The target is the helix-turn-helix DNA binding domain protein from Bclasvirinae.

Target sequence: MTITAADEPQVRSAPVQPTERCYGLGELIYAHRTYMGISQRAMAARLEFDRRDYQRIENGRNMCPVGFLTKVTELVDLFDATADALVDQARKAGGVTILIDTDPRWEWERNVAGRAAMFALTAEDQPRITLTSKQNPVDIRSPR

Starting nanobody, numbered sequentially along the chain: EVQLVESGGGLVQAGGSLRLSCVASGITSSSRDYAWYRQPPGNERDWVATIRTSMRVYADSVKGRFTVSRDNAKNTLYLQMNSLEPEDTATYYCWDEYRKIWGQGTLVTVSS

The predicted pose of the binder on its target:
């Protein structure tokens, strides 16, 4: 005997951006952060938010401030747009090489470049994106 | 109000090096993305390199030979060009992606 979930009312809606401080958004914020693959430290820095307060919001211990989820979604939108732009540039230029900084402060930038390279590998036309973290030896004396 | 001024171009023999500078004036603290383009004589402007915060992106035609960098204290973008070839002959422009502003350009001529 089976009573399926199809017998229950089903409501699909986009997440509503709260107009007041609220609980209950921690897991959604976690999902946005882990989608980009960055640490809580990098996320807090990118949001210009205190690291420990960010952790408490994500973990559900503190209320999410008004406008916070919007900033989180805007950061993910920028992540995706930047990855798409890198792929487009690789198409236009006949290939690109991206020199990334492996300092933990730059996790967002590193992971955006990685996402672009993954997209390029799976695109029909496979535009060439090469990732490197090593500087050219001639650049050891580059001005600062 | 914001201006970009390139300098450092000139005549150089093949195999040589040049460093181009692009000085941003005016209110520039919000710009994160700068790029170098070049326009060979009689041709369209081609993208060369971009600096985006800590990420540096190069056209494969210049990788390993050109390096883009930035000195935030001086509001200056650099393009170090090594192992220059005659095909690198062009007017080089810097580009502020956020403000959509070009510099005036600096001519680089590479002789055989």

All structures and binding outcomes here are computed predictions, and none has been measured.

The first variant changes the nanobody's serine 54 to threonine, valine 57 to alanine and tyrosine 58 to arginine, and it ranks far worse. All three lie in CDR2, the second complementarity-determining region. Originally, Ser54 rests against target Asp101 and Trp106, Val57 against target Leu86, Val96 and Ile98, and Tyr58 shares a backbone hydrogen bond with target Thr97. The variant cannot be placed reliably on the target, so its new contacts are unknown. The starting nanobody remains the working design, the base and comparison for each variant unless one outranks it.

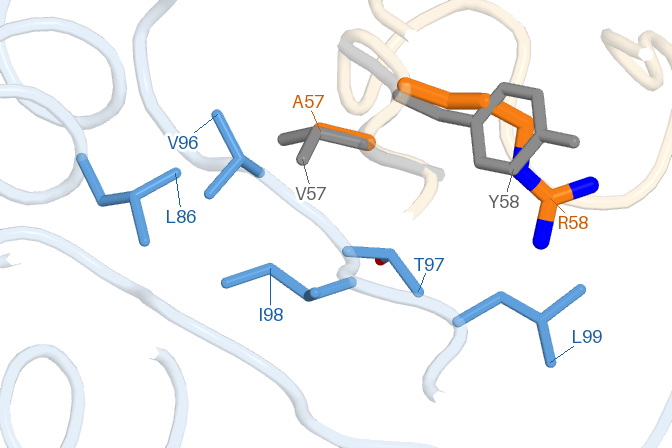
Valine 57 to alanine and tyrosine 58 to arginine, overlaid on the earlier pose near target Leu86, Thr97 and Ile98, with old side chains gray, new ones orange and target residues blue. Dashes in these pictures mark polar contacts in a single prediction; only those that persist from model to model count as bonds in the text.

Changing methionine 55 to valine is predicted to diminish binding greatly. The flexible methionine reaches target Leu86 and Ile98. Valine is also hydrophobic, but may be too short to span that distance; no dependable bound structure is available to check this.

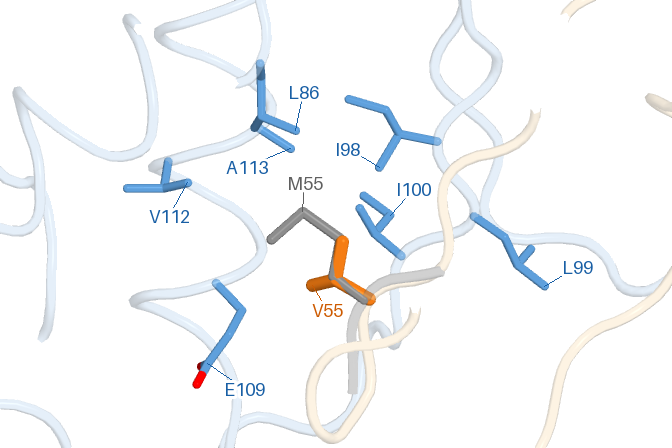
Methionine 55 to valine, overlaid on the earlier pose beside target Leu86, Ile98 and Ile100.

With valine 57 to tyrosine, predicted affinity is lower. Valine nestles among target Leu86, Val96 and Ile98, a nonpolar cluster that may not accommodate a phenol ring. Where the tyrosine would settle is uncertain.

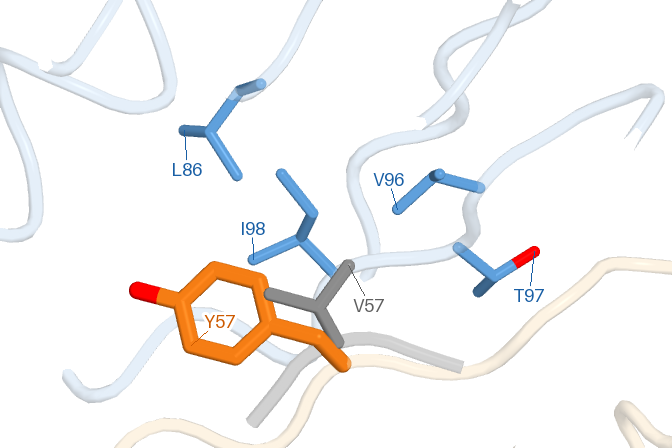
Valine 57 to tyrosine, with target Leu86, Val96 and Ile98.

Taking serine 54 to leucine weakens predicted binding. The small, polar serine lies against target Asp101 and Trp106. Leucine's contacts are unresolved, but its greasy bulk may sit poorly beside the charged aspartate.

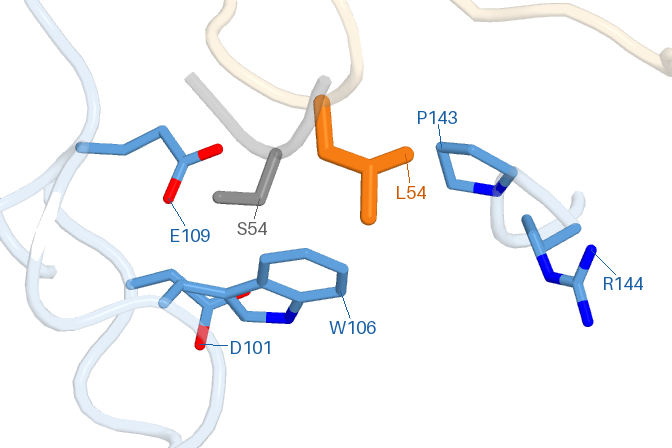
Serine 54 to leucine, near target Asp101, Trp106 and Glu109.

The variant carrying methionine 55 to lysine is predicted to bind much worse. Lysine has comparable length and flexibility, so reach alone seems insufficient. Although its placement is unclear, bringing a charge to the spot where methionine meets target Leu86 and Ile98 would probably be costly.

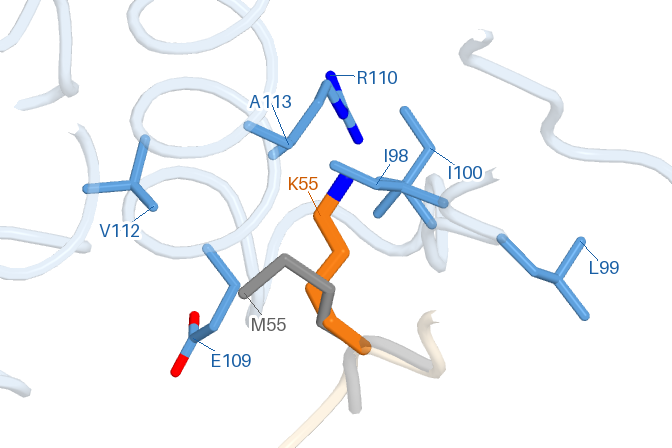
Methionine 55 to lysine, superimposed on the earlier pose by target Ile98, Ile100 and Glu109.

Valine 57 to tryptophan ranks worse than the working design. The broad indole replaces a compact group lodged against target Leu86, Val96 and Ile98, and no trustworthy complex emerges. Extra hydrophobic surface apparently cannot replace a matching shape.

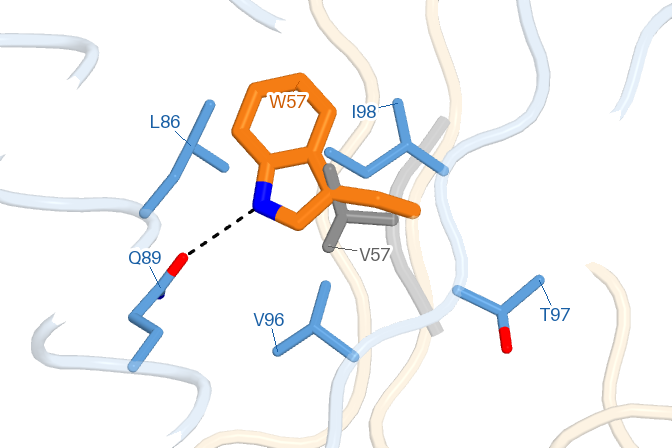
Valine 57 to tryptophan, among target Leu86, Gln89, Val96 and Ile98.

Together, arginine 52 to glycine, tyrosine 58 to lysine and alanine 59 to glycine lower predicted affinity. In the working design, Arg52 hydrogen-bonds to target Thr82, Tyr58 pairs with the backbone of target Thr97, and Ala59 grazes target Gly95. The glycines might loosen this segment, but the new arrangement is uncertain and the effects cannot be separated.

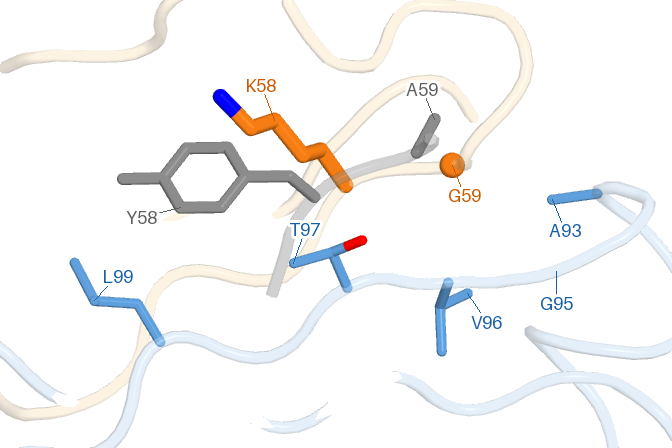
Tyrosine 58 to lysine and alanine 59 to glycine, opposite target Gly95 and Thr97.

For valine 57 to phenylalanine, predicted binding is much weaker. Valine's fit with target Leu86, Val96 and Ile98 gives way to an ill-defined complex. Phenylalanine lacks tyrosine's hydroxyl, which points to the ring itself as the problem, though the contacts do not explain why it costs more.

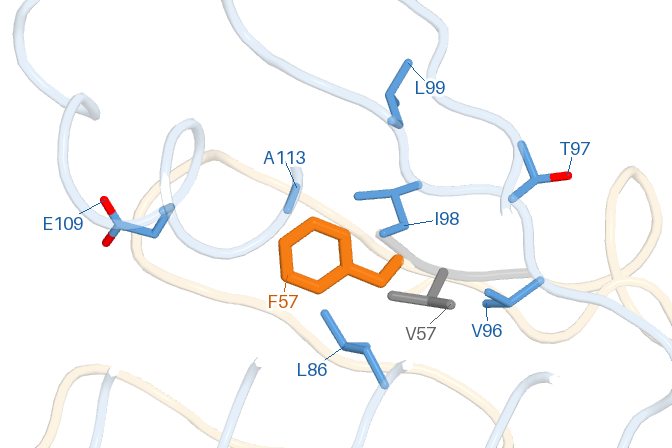
Valine 57 to phenylalanine, beside target Leu86, Val96 and Ile98.

A variant combining threonine 53 to proline, serine 54 to threonine and valine 57 to asparagine ranks far worse. Thr53 and Ser54 originally lean on target Trp106, while Val57 meets the nonpolar cluster. Proline could distort the loop, and asparagine's amide could be left without hydrogen-bond partners. Without a reliable structure, both remain guesses.

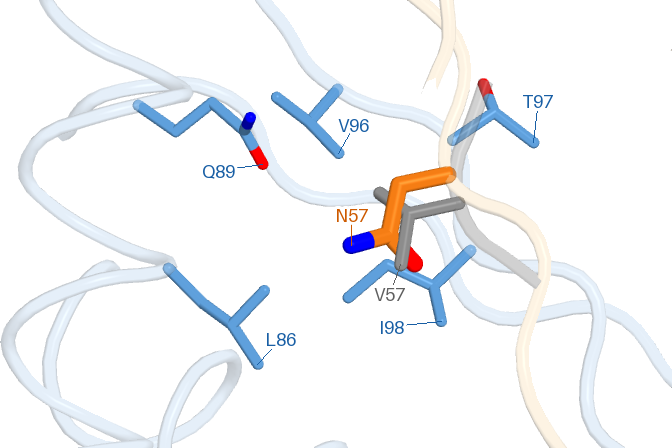
Valine 57 to asparagine, with target Leu86, Val96 and Ile98.

After changing arginine 52 to serine, tyrosine 58 to histidine and alanine 59 to aspartate, predicted affinity is much lower. Serine is probably too short to keep arginine's bond to target Thr82, and aspartate adds charge near the backbone pairing with target Thr97. The new contacts are undetermined, and no single substitution can be blamed.

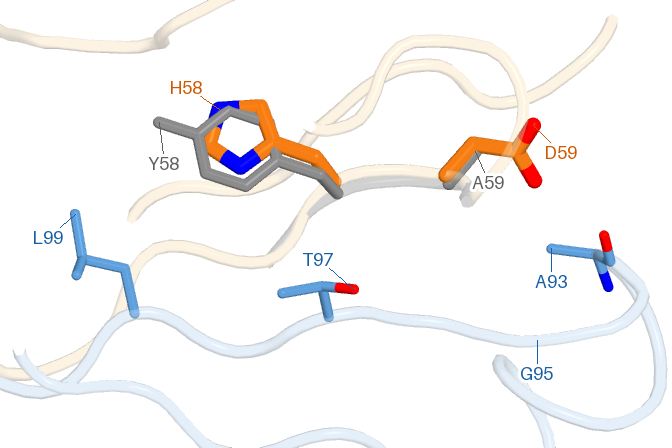
Tyrosine 58 to histidine and alanine 59 to aspartate, overlaid on the earlier pose near target Gly95 and Thr97.

Valine 57 to histidine is predicted to diminish binding sharply. Histidine is both larger and more polar than valine, plausibly a double mismatch for target Leu86, Val96 and Ile98. Like the other rings tried here, it yields no convincing bound arrangement.

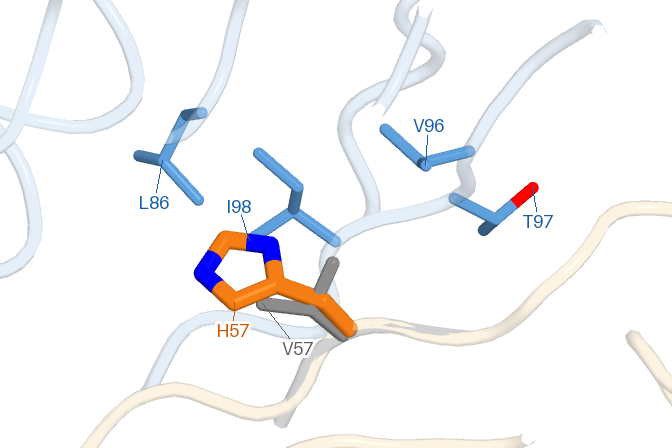
Valine 57 to histidine, superimposed on the earlier pose by target Leu86, Val96 and Ile98.

With threonine 53 to asparagine, methionine 55 to tryptophan and valine 57 to phenylalanine, the nanobody is predicted to bind far worse. The original side chains touch target Trp106 and the patch around Leu86 and Ile98; their replacements cannot be located with confidence. Phe57 is very damaging alone, so this says little about the other two.

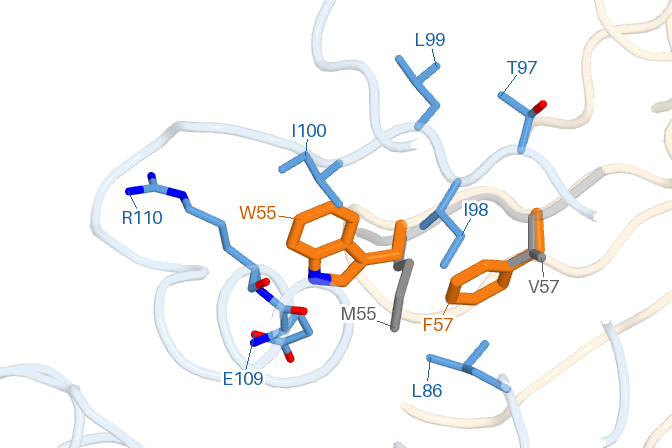
Methionine 55 to tryptophan and valine 57 to phenylalanine, overlaid on the earlier pose near target Leu86, Ile98 and Ile100.

Combining arginine 52 to histidine, threonine 53 to tyrosine and arginine 56 to alanine gives weaker predicted binding. The old residues contact target Thr82, Trp106 and Leu99, respectively. Alanine could keep Arg56's backbone hydrogen bond to Leu99 but would offer less side-chain surface. That is only one possible cause, since the variant's position is unsettled.

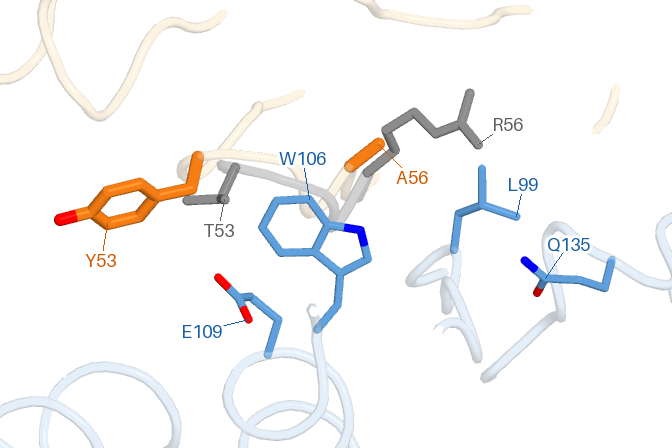
Arginine 56 to alanine and threonine 53 to tyrosine, with target Leu99, Trp106 and Glu109.

On its own, threonine 53 to leucine ranks worse. Threonine lies against target Trp106, with target Glu109 nearby. Leucine's contacts are uncertain, but a larger side chain without a hydroxyl may be ill suited to this partly polar site.

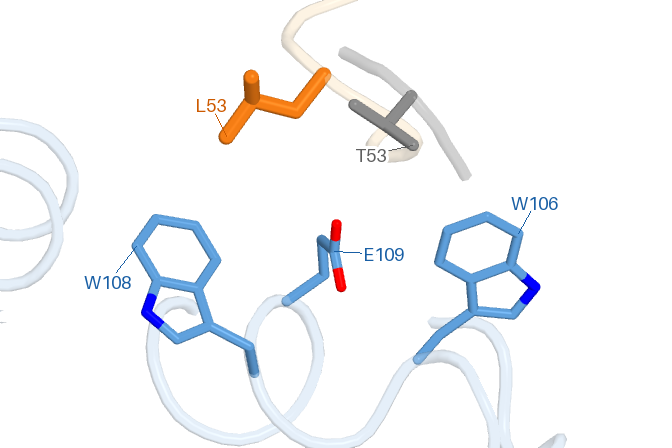
Threonine 53 to leucine, near target Trp106, Trp108 and Glu109.

Serine 54 to phenylalanine lowers predicted affinity. A ring might in principle stack on target Trp106, but no credible complex supports that. As with leucine, the space beside target Asp101 and Trp106 seems to prefer the small, polar serine.

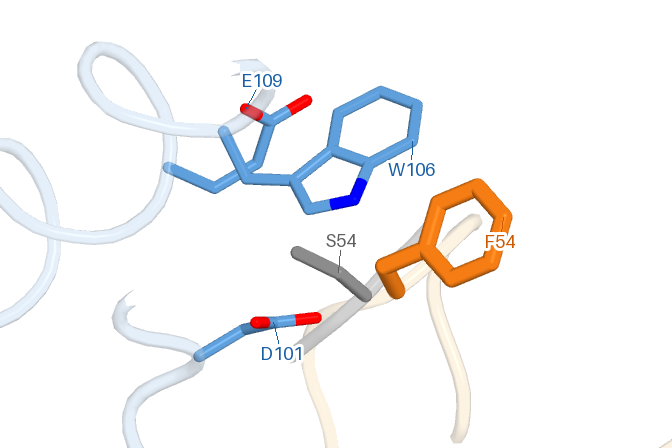
Serine 54 to phenylalanine, beside target Asp101, Trp106 and Glu109.

Changing arginine 52 to leucine is predicted to boost binding greatly. The hydrogen bond to target Thr82 disappears and leucine only brushes target Leu86, while the binder's Met55 gains contact with target Glu109. These modest changes do not fully explain the gain. Perhaps removing a long, charged group beside the hydrophobic patch lets the loop seat better. Glycine, serine and histidine also removed the arginine, but their accompanying substitutions may have masked any benefit. This variant becomes the working design.

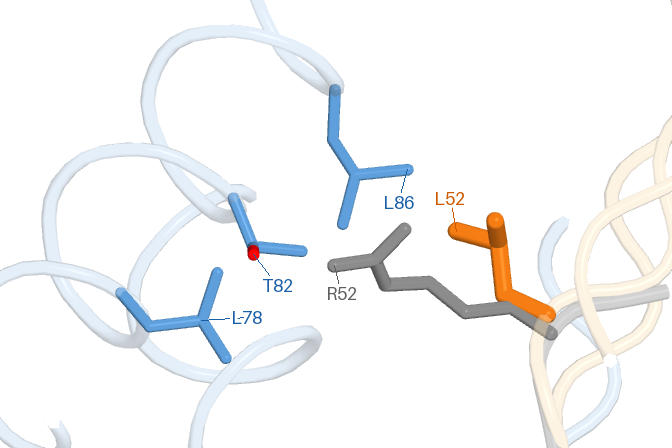
Arginine 52 to leucine, with target Leu78, Thr82 and Leu86.

On that background, arginine 56 to leucine makes predicted binding stronger. Both residues lie against target Leu99 and share a backbone hydrogen bond with it, so no new contact accounts for the difference. Leucine plausibly offers a better nonpolar match, with no charge to keep solvated. The working design now carries Leu52 and Leu56.

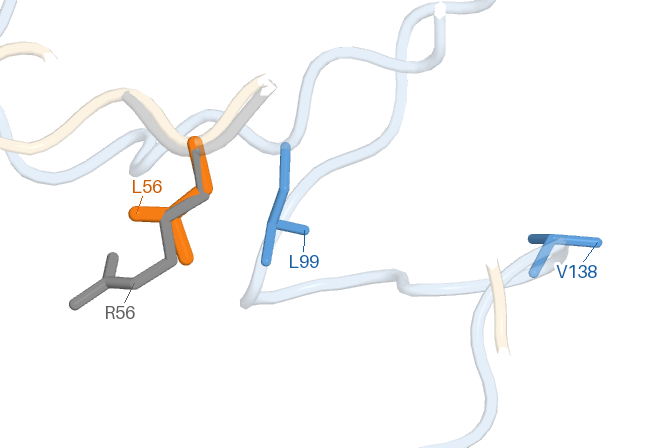
Arginine 56 to leucine, near target Leu99 and Val138.

The variant with aspartate 33 to threonine, threonine 53 to serine and methionine 55 to leucine ranks better. Position 33, in CDR1, has no persistent target contact before or after. Thr53 touches target Trp106 and Glu109 in the working design, whereas Ser53 leaves the tryptophan and adds a hydrogen bond to the glutamate. Leu55 keeps methionine's contacts with target Ile98, Glu109 and Ala113 but trades Leu86 for Ile100, and the binder's Leu52 now rests on target Thr82. The hydrogen bond and the repacking may both help, though no substitution is isolated. All three are kept.

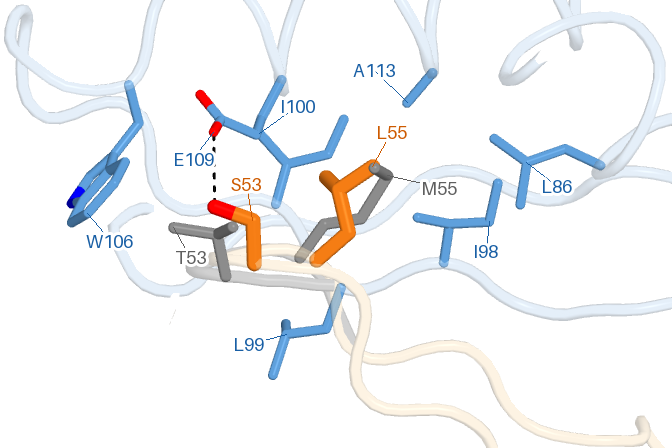
Methionine 55 to leucine and threonine 53 to serine, among target Ile98, Ile100, Trp106, Glu109 and Ala113.

The best design overall carries Thr33, Leu52, Ser53, Leu55 and Leu56. It is predicted to bind far better than the starting nanobody, through a confidently modelled interface.

Final sequence: EVQLVESGGGLVQAGGSLRLSCVASGITSSSRTYAWYRQPPGNERDWVATILSSLLVYADSVKGRFTVSRDNAKNTLYLQMNSLEPEDTATYYCWDEYRKIWGQGTLVTVSS

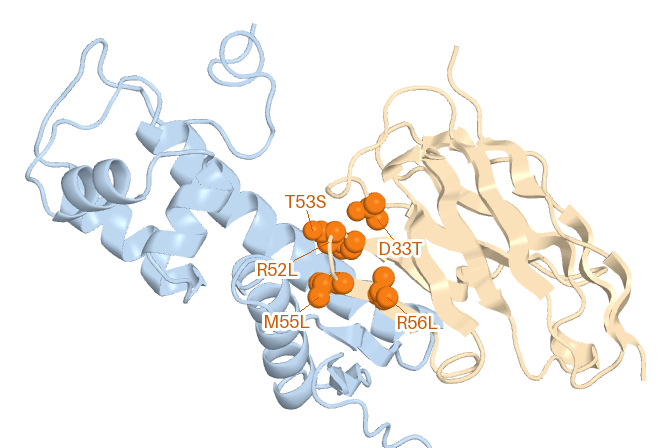
The whole final complex, with the target pale blue, the binder pale orange and side chains that differ from the start as orange spheres.

The predictions favor a binder that runs its backbone alongside the target's strand and adjoining loop. Binder Leu56, Tyr58 and Asp60 make backbone hydrogen bonds with target Leu99, Thr97 and Gly95, respectively. Framework residues, never varied here, add support: Trp47 covers target Gln89, Ala93 and Val96, while Asp60 and Lys63 engage target Thr97.

Around that pairing, the favored side chains are aliphatic and moderate in size: leucine at 52 beside target Thr82, leucine at 56 on target Leu99, and valine at 57 among target Leu86, Val96 and Ile98. Position 55 appears to need the nonpolar reach of methionine or leucine. Small hydroxyl-bearing residues suit 53 and 54, near target Glu109 and Trp106. The predictions argue against arginine at 52 or 56, valine or lysine at 55, bulky hydrophobic groups at 53 or 54, and any aromatic ring at 57.